A helical minibinder for the antitoxin YezG

The starting design is a 64-residue minibinder whose two helices, joined by a short loop, lie against YezG, an antitoxin from Bacillaceae. All structures and binding outcomes described here come from computation, not measurement.

Target sequence: MSAQVESYYQQMANLIVDMIPEDWQEVKLYAESRRGYQGIFFYYFSNEKDEWVYYMDIPEKCDVPQEEFDNLNTNLSFCIKDFKNDYEAEFEEPWTGFQLTLSHNGNFNVHFNYDENSLDPMLTEVAWAYEQLGLVPSEDSFNKTLLDEYLEEKEKGKRYPFLEPVKEE

Starting design: NEIKKLLKKLMELLKKSFFILKRMFKIAQKNPDYPEEQIEIIEFLLERIKKEFKEIDKELKKEQ

Predicted structure:
């Protein structure tokens, strides 16, 4: 692993840890880059809440000032954008996305995807949370509408390997 | 009651806008001549509308 890549891993891990103001067991982050679009989100499993917490819910659920959270979230987004740009400058076959797992004991795993993502980017977040974490949005929510669209495509036989759980060694 | 009716109408308008923008986003991403800065703006609007859905849903639950 190059020193530059390892530096980005450390930067991402530090930002994620700073964003979570309580004890947690595991963080799962998804990132992808498409033309004109960068999709980034994570969930963490809260020890106190005994559930997965969506990162954008941290200010409300953990009483963190919105400005403090927004600053850290912006830095995470810039970190991942810089990581992508530097990776493309160095390697012929750049990644199109990655999944990151960080365990409470400091174990850190990254799985890169190099294929184009054909799933509508507006479906990716709910589809990923469903496939990876088993999370279903509430029946009357807008996100359930998005999940239903994804499930309809899946029922027709469409596969999205980048949403499948990443096996750890 | 009147507020609840207006919030439901706003929700329906936002749903229509979201799906139009979603279609625009997909078309723009496939067109190599479409400026990337414009694609970023469309994505920003889509995310903003999703946020508004969440806020309106909260308000509808209060009015029950």

The first helix rests Phe18 and Phe19 on target Phe142, and Phe18 and Phe25 on target Met122, while Lys22 forms salt bridges with target Asp120 and Glu149. Around the connecting loop, the binder's backbone hydrogen-bonds to target Arg35. The second helix adds Leu46 against target Met122 and Phe53 against target Phe142. Each step mutates the best design so far, called the reference, and is compared with it. Residues belong to the binder unless assigned to the target.

In step 1, E36A is predicted to bind more weakly. Glu36 lies against target Arg35 and forms a salt bridge with it. Alanine has neither the charge nor the reach, which may be why the variant cannot be placed reliably on the target.

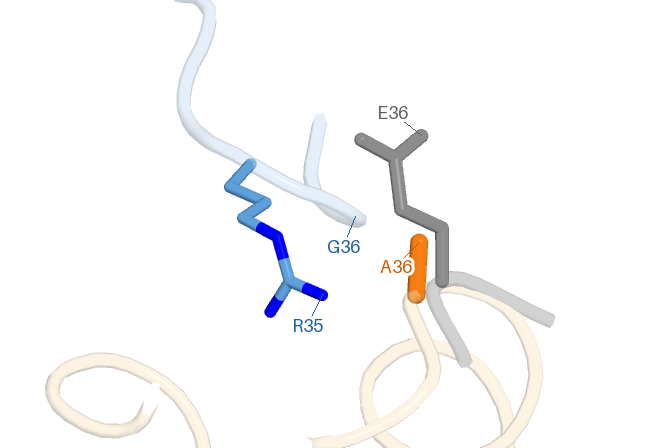
E36A near target Arg35 and Gly36, with the old side chain in gray, the new one in orange and target residues in blue. Throughout, dashed lines are the polar contacts of just the one model drawn; only those that persist from model to model count as bonds in the text.

Step 2, E36L, ranks about the same as the reference. Leucine stays against target Arg35, although the salt bridge and Ala28's backbone hydrogen bond to that arginine are lost. Set beside alanine, this suggests that packing matters more here than negative charge.

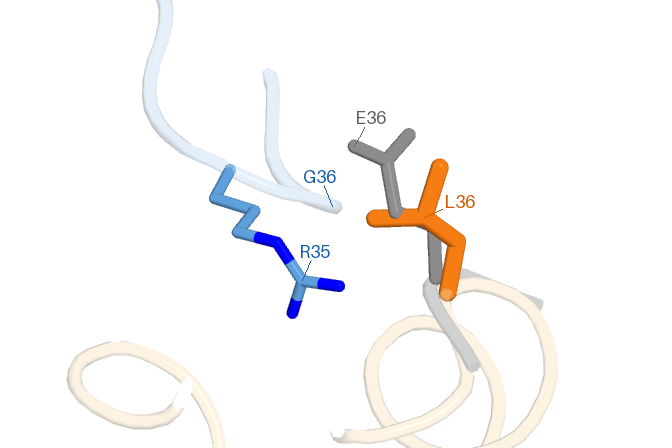
E36L beside target Arg35 and Gly36.

F18L/K22H/K50F, in step 3, ranks far worse, and its position on the target is uncertain. It removes the Phe18 ring from target Met122 and Phe142, along with the lysine that pairs with target Asp120 and Glu149. Either loss could matter, as could the change at Lys50, which makes only glancing contact.

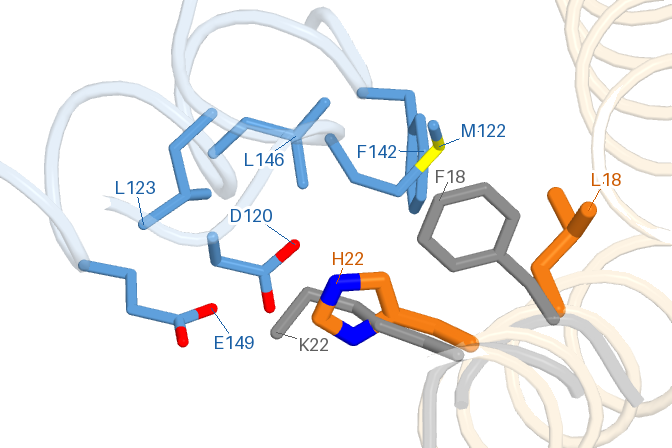
K22H and F18L, overlaid on the earlier design's pose, with target Asp120, Met122, Phe142 and Glu149.

Step 4 introduces K15N/F18A/Q29E, which is expected to hurt greatly. No dependable complex emerges. In the reference, Lys15 and Phe18 cover target Phe142 and Gln29 hydrogen-bonds to the backbone of target Arg35, so both ends of the interface may suffer.

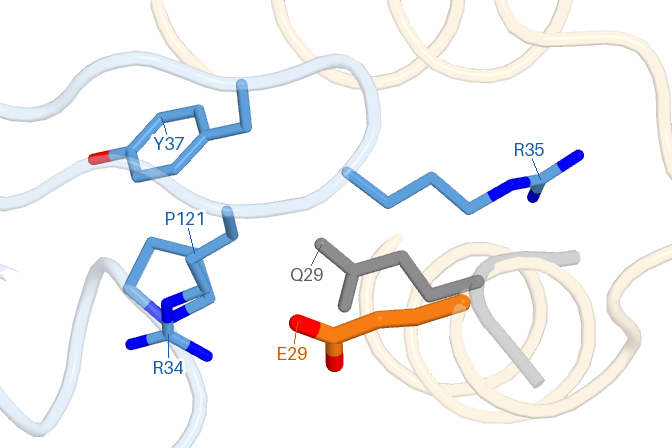
Q29E among target Arg34, Arg35, Tyr37 and Pro121.

With F18Y/N31D/F53I in step 5, the design is less likely to bind, by the model. Two rings that touch target Phe142 change, along with a loop residue whose backbone bonds to target Arg35. The new contacts are unresolved, and no single mutation can be blamed.

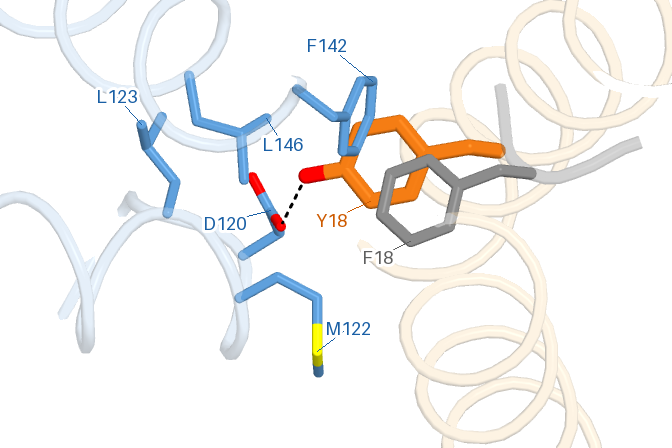
F18Y with target Asp120, Met122, Phe142 and Leu146.

E40N, in step 6, leaves predicted binding essentially unchanged. Glu40 rests on target Gly36, whereas asparagine only grazes target Gly36 and Tyr37, and the Ala28 bond to target Arg35 disappears. These contacts appear to contribute little.

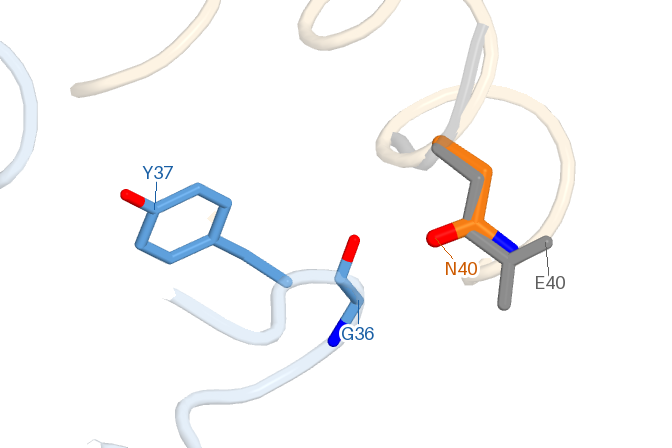
E40N next to target Gly36 and Tyr37.

Step 7, F18Y/K58L/K61N, is expected to give a weaker binder, and its binding mode is unclear. It adds a hydroxyl to a ring in nonpolar surroundings and removes the charge that pairs Lys58 with target Glu60, both plausible costs. Lys61 scarcely reaches target Asp140 to begin with.

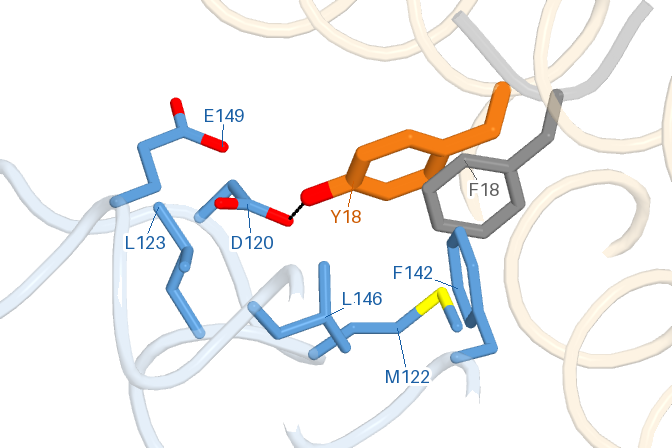
F18Y near target Asp120, Met122, Phe142 and Glu149.

In step 8, F18Y/Q29A/Y34V ranks worse. Tyr18 keeps the ring's packing and hydrogen-bonds to target Asp120, but Phe19 loses target Phe142, and Lys22 and Phe25 lose target Met122. Ala29 gives up the hydrogen bond to the backbone of target Arg35, while Val34 retains its backbone bond to that residue. The gains, including Lys50 contacts with target Tyr54 and Met122, apparently do not offset the losses.

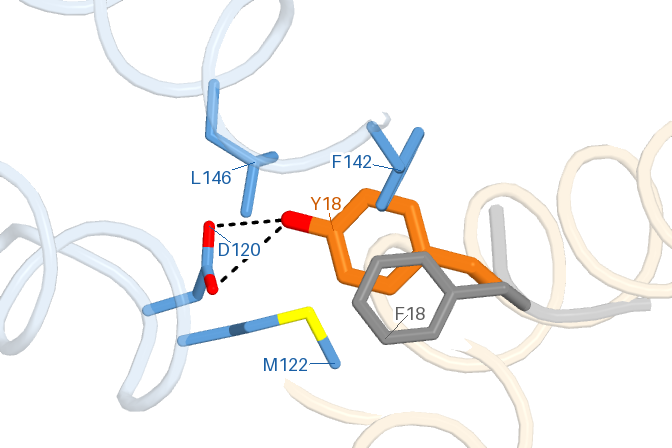
F18Y against target Asp120, Met122, Phe142 and Leu146.

Q29V alone, in step 9, is predicted to weaken binding. Valine's side chain cannot replace glutamine's hydrogen bond to the backbone of target Arg35. That bond may matter in this particular design, but without a trustworthy structure of the variant the cause stays open.

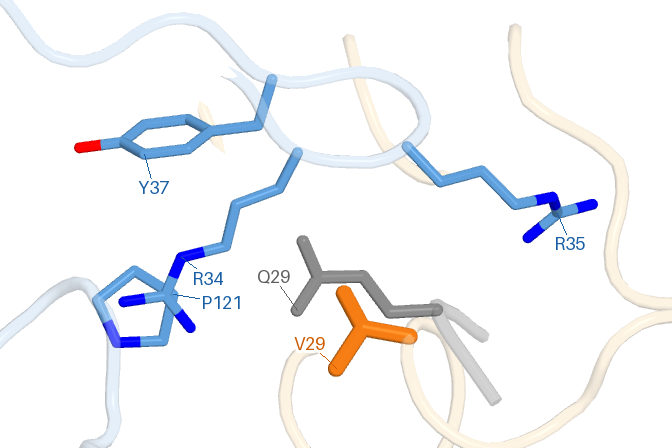
Q29V with target Arg34, Arg35, Tyr37 and Pro121.

Step 10, N31L, ranks level with the reference. Both residues bond to target Arg35 through their backbone, which probably explains why the exchange is tolerated.

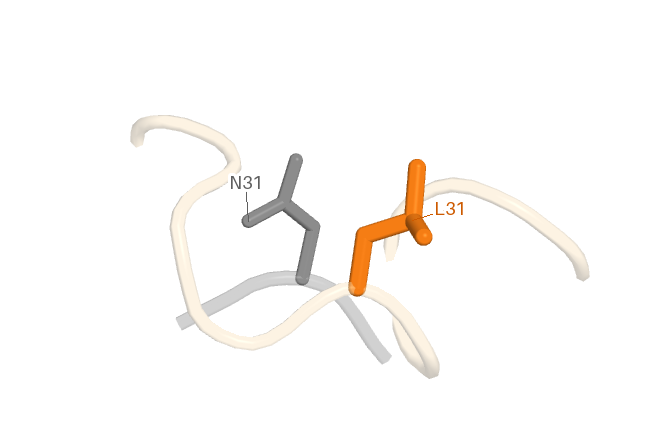
N31L, with no target residue close enough to be drawn.

In step 11, Q29R is expected to make little difference. Arginine trades the hydrogen bond to the backbone of target Arg35 for packing against target Pro121, and brings its positive charge near target Arg34. Gains and penalties may roughly cancel.

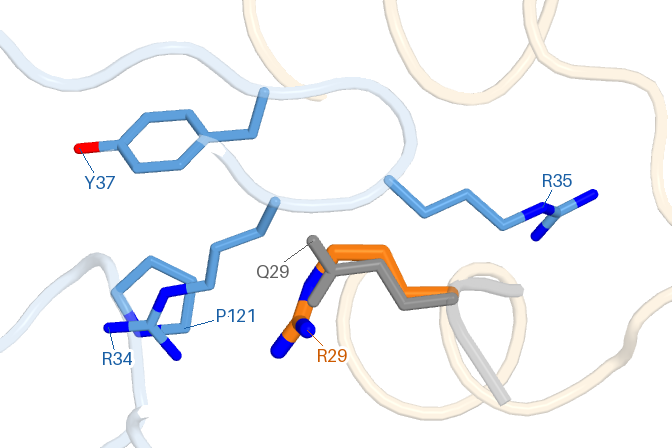
Q29R beside target Arg34, Arg35, Tyr37 and Pro121.

E36W/E40T/K58R makes binding less likely in step 12, by the model, and yields no well-defined complex. A bulky ring replaces the glutamate paired with target Arg35 and may fit poorly. The residues facing target Gly36 and Glu60 change too, so the effects cannot be separated.

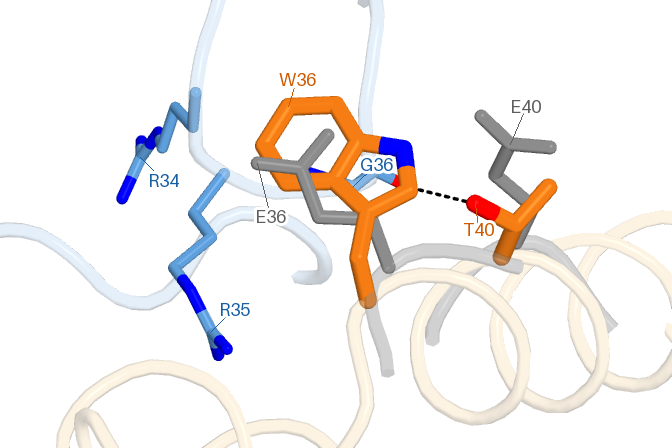
E36W and E40T near target Arg34, Arg35 and Gly36.

Step 13, F19Y/K22S/F53I, is predicted to bind about as tightly as the reference. Ser22 still touches target Met122 but lacks both salt bridges, and Phe25 and Leu46 lose that methionine. Tyr19 may compensate, since it keeps target Phe142, reaches target Met122 and hydrogen-bonds to target Glu149. Ile53 remains on target Phe142.

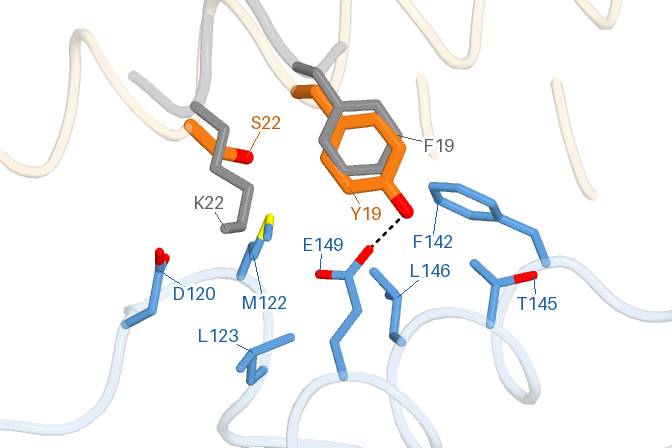
F19Y and K22S with target Asp120, Met122, Phe142 and Glu149.

In step 14, K15I/N31D/F53I is predicted to bind more tightly and replaces the starting design as the reference. Ile15 and Ile53 preserve contact with target Phe142, Lys50 now joins them, and Asp31 keeps the backbone bond to target Arg35. A more complete nonpolar surround for the target's ring is a plausible reason. Step 5 shares N31D/F53I, so the difference between the two lies in gaining Ile15, keeping Phe18, or both.

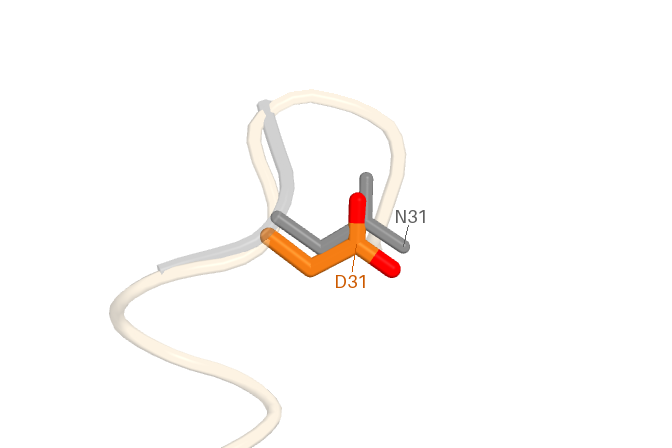
N31D, with no target residue near enough to show.

F18Y/Y34V/K50N, in step 15, is expected to be a much weaker binder, with no reliable placement. Phe18 lies against target Met122, Phe142 and Leu146, and Lys50 against target Phe142. An added hydroxyl and a shorter polar side chain could disturb this cluster.

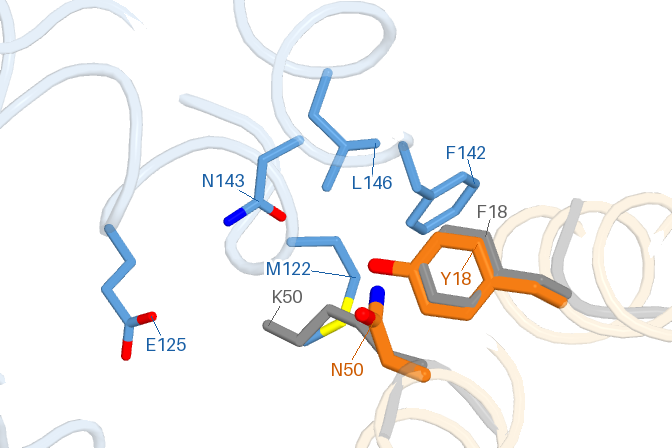
K50N and F18Y, overlaid on the earlier design's pose, with target Met122, Glu125, Phe142 and Leu146.

Step 16, Y34V/I39V/D57E, ranks better and becomes the reference. Asp57 has no lasting target contact, whereas the longer Glu57 hydrogen-bonds to the backbone of target Phe142. Both valines keep their predecessors' contacts. Glu36 gains target Gly36 but loses its salt bridge to target Arg35, which also loses its bond to Pro32. The new hydrogen bond may contribute, though no variant isolates it.

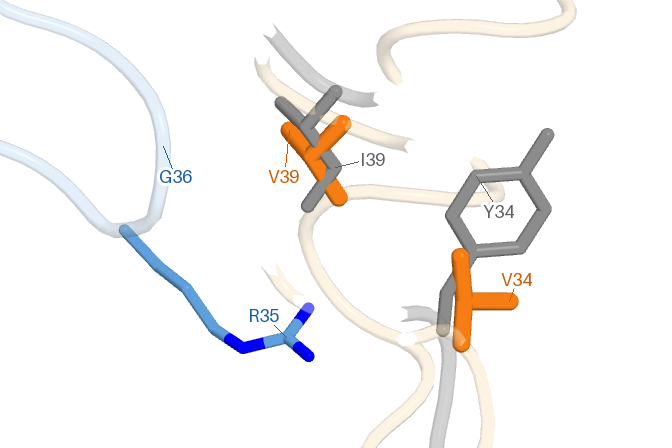
I39V and Y34V beside target Arg35 and Gly36.

In step 17, E36R/E40Q/L46A is predicted to bind far more weakly. Glu36's packing on target Arg35 and Gly36 gives way to a positive charge close to that arginine. Gln40 still meets target Gly36, and Ala46 target Met122. Repulsion is a likely cause, although the smaller surface of Ala46 could also count.

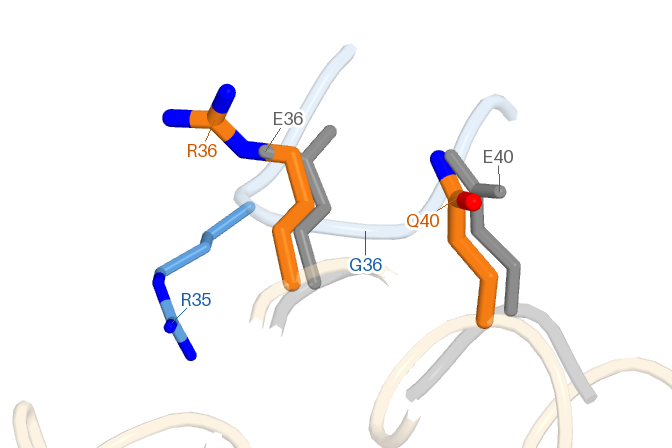
E36R and E40Q with target Arg35 and Gly36.

Step 18 applies Q29V to the current reference, where it is expected to help and is kept. Val29 retains a backbone bond to target Arg35 but loses glutamine's side-chain hydrogen bond and its packing on target Arg34 and Arg35. Lys26 gains target Asp120, while Val39 leaves target Arg35 and Glu40 leaves target Gly36. These contacts do not readily explain the gain, but the contrast with step 9 shows that the predicted effect depends on the surrounding sequence.

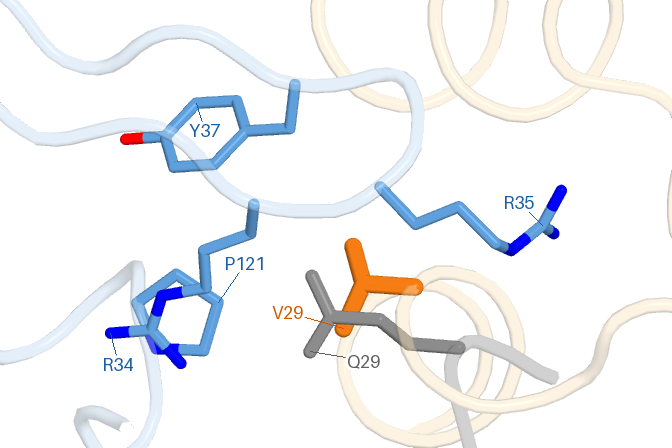
Q29V near target Arg34, Arg35, Tyr37 and Pro121.

The best design overall comes from step 18 and carries K15I/Q29V/N31D/Y34V/I39V/F53I/D57E. It ranks far better than the start, and its interface is predicted with confidence.

Final design: NEIKKLLKKLMELLIKSFFILKRMFKIAVKDPDVPEEQVEIIEFLLERIKKEIKEIEKELKKEQ

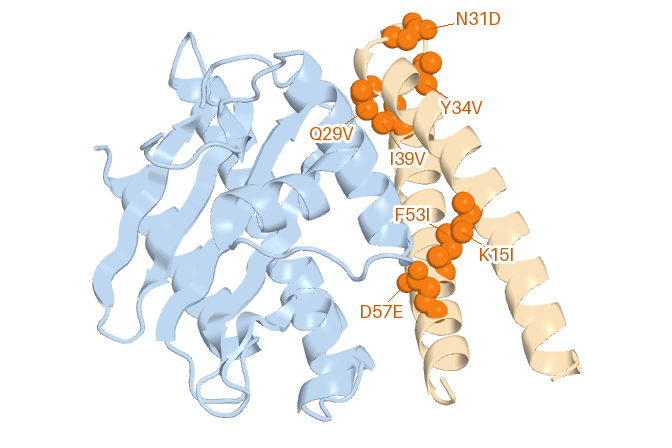
The whole final complex, with the target in pale blue, the binder in pale orange and side chains that differ from the start as orange spheres.

The predictions favor a binder that covers target Phe142 and Met122 with nonpolar side chains: phenylalanine at 18, aromatic rings at 19 and 25, and aliphatic residues at 15, 46 and 53. Long charged residues border this patch, with Lys22 pairing with target Asp120 and Glu149, Lys50 with target Glu125 and Lys58 with target Glu60, while Glu57 reaches the backbone of target Phe142. Target Arg35 is held largely by the binder's backbone at 28, 29, 31 and 34, which leaves some freedom in side chains, although valine at 29 is favored only in the later sequence. Position 36 suits a side chain that packs against that arginine, such as glutamate or leucine.

The predictions disfavor alanine at 36 and, on evidence from combined mutations only, arginine or tryptophan there. They also argue against replacing Phe18, since every variant that does so ranks worse, though none changes it alone.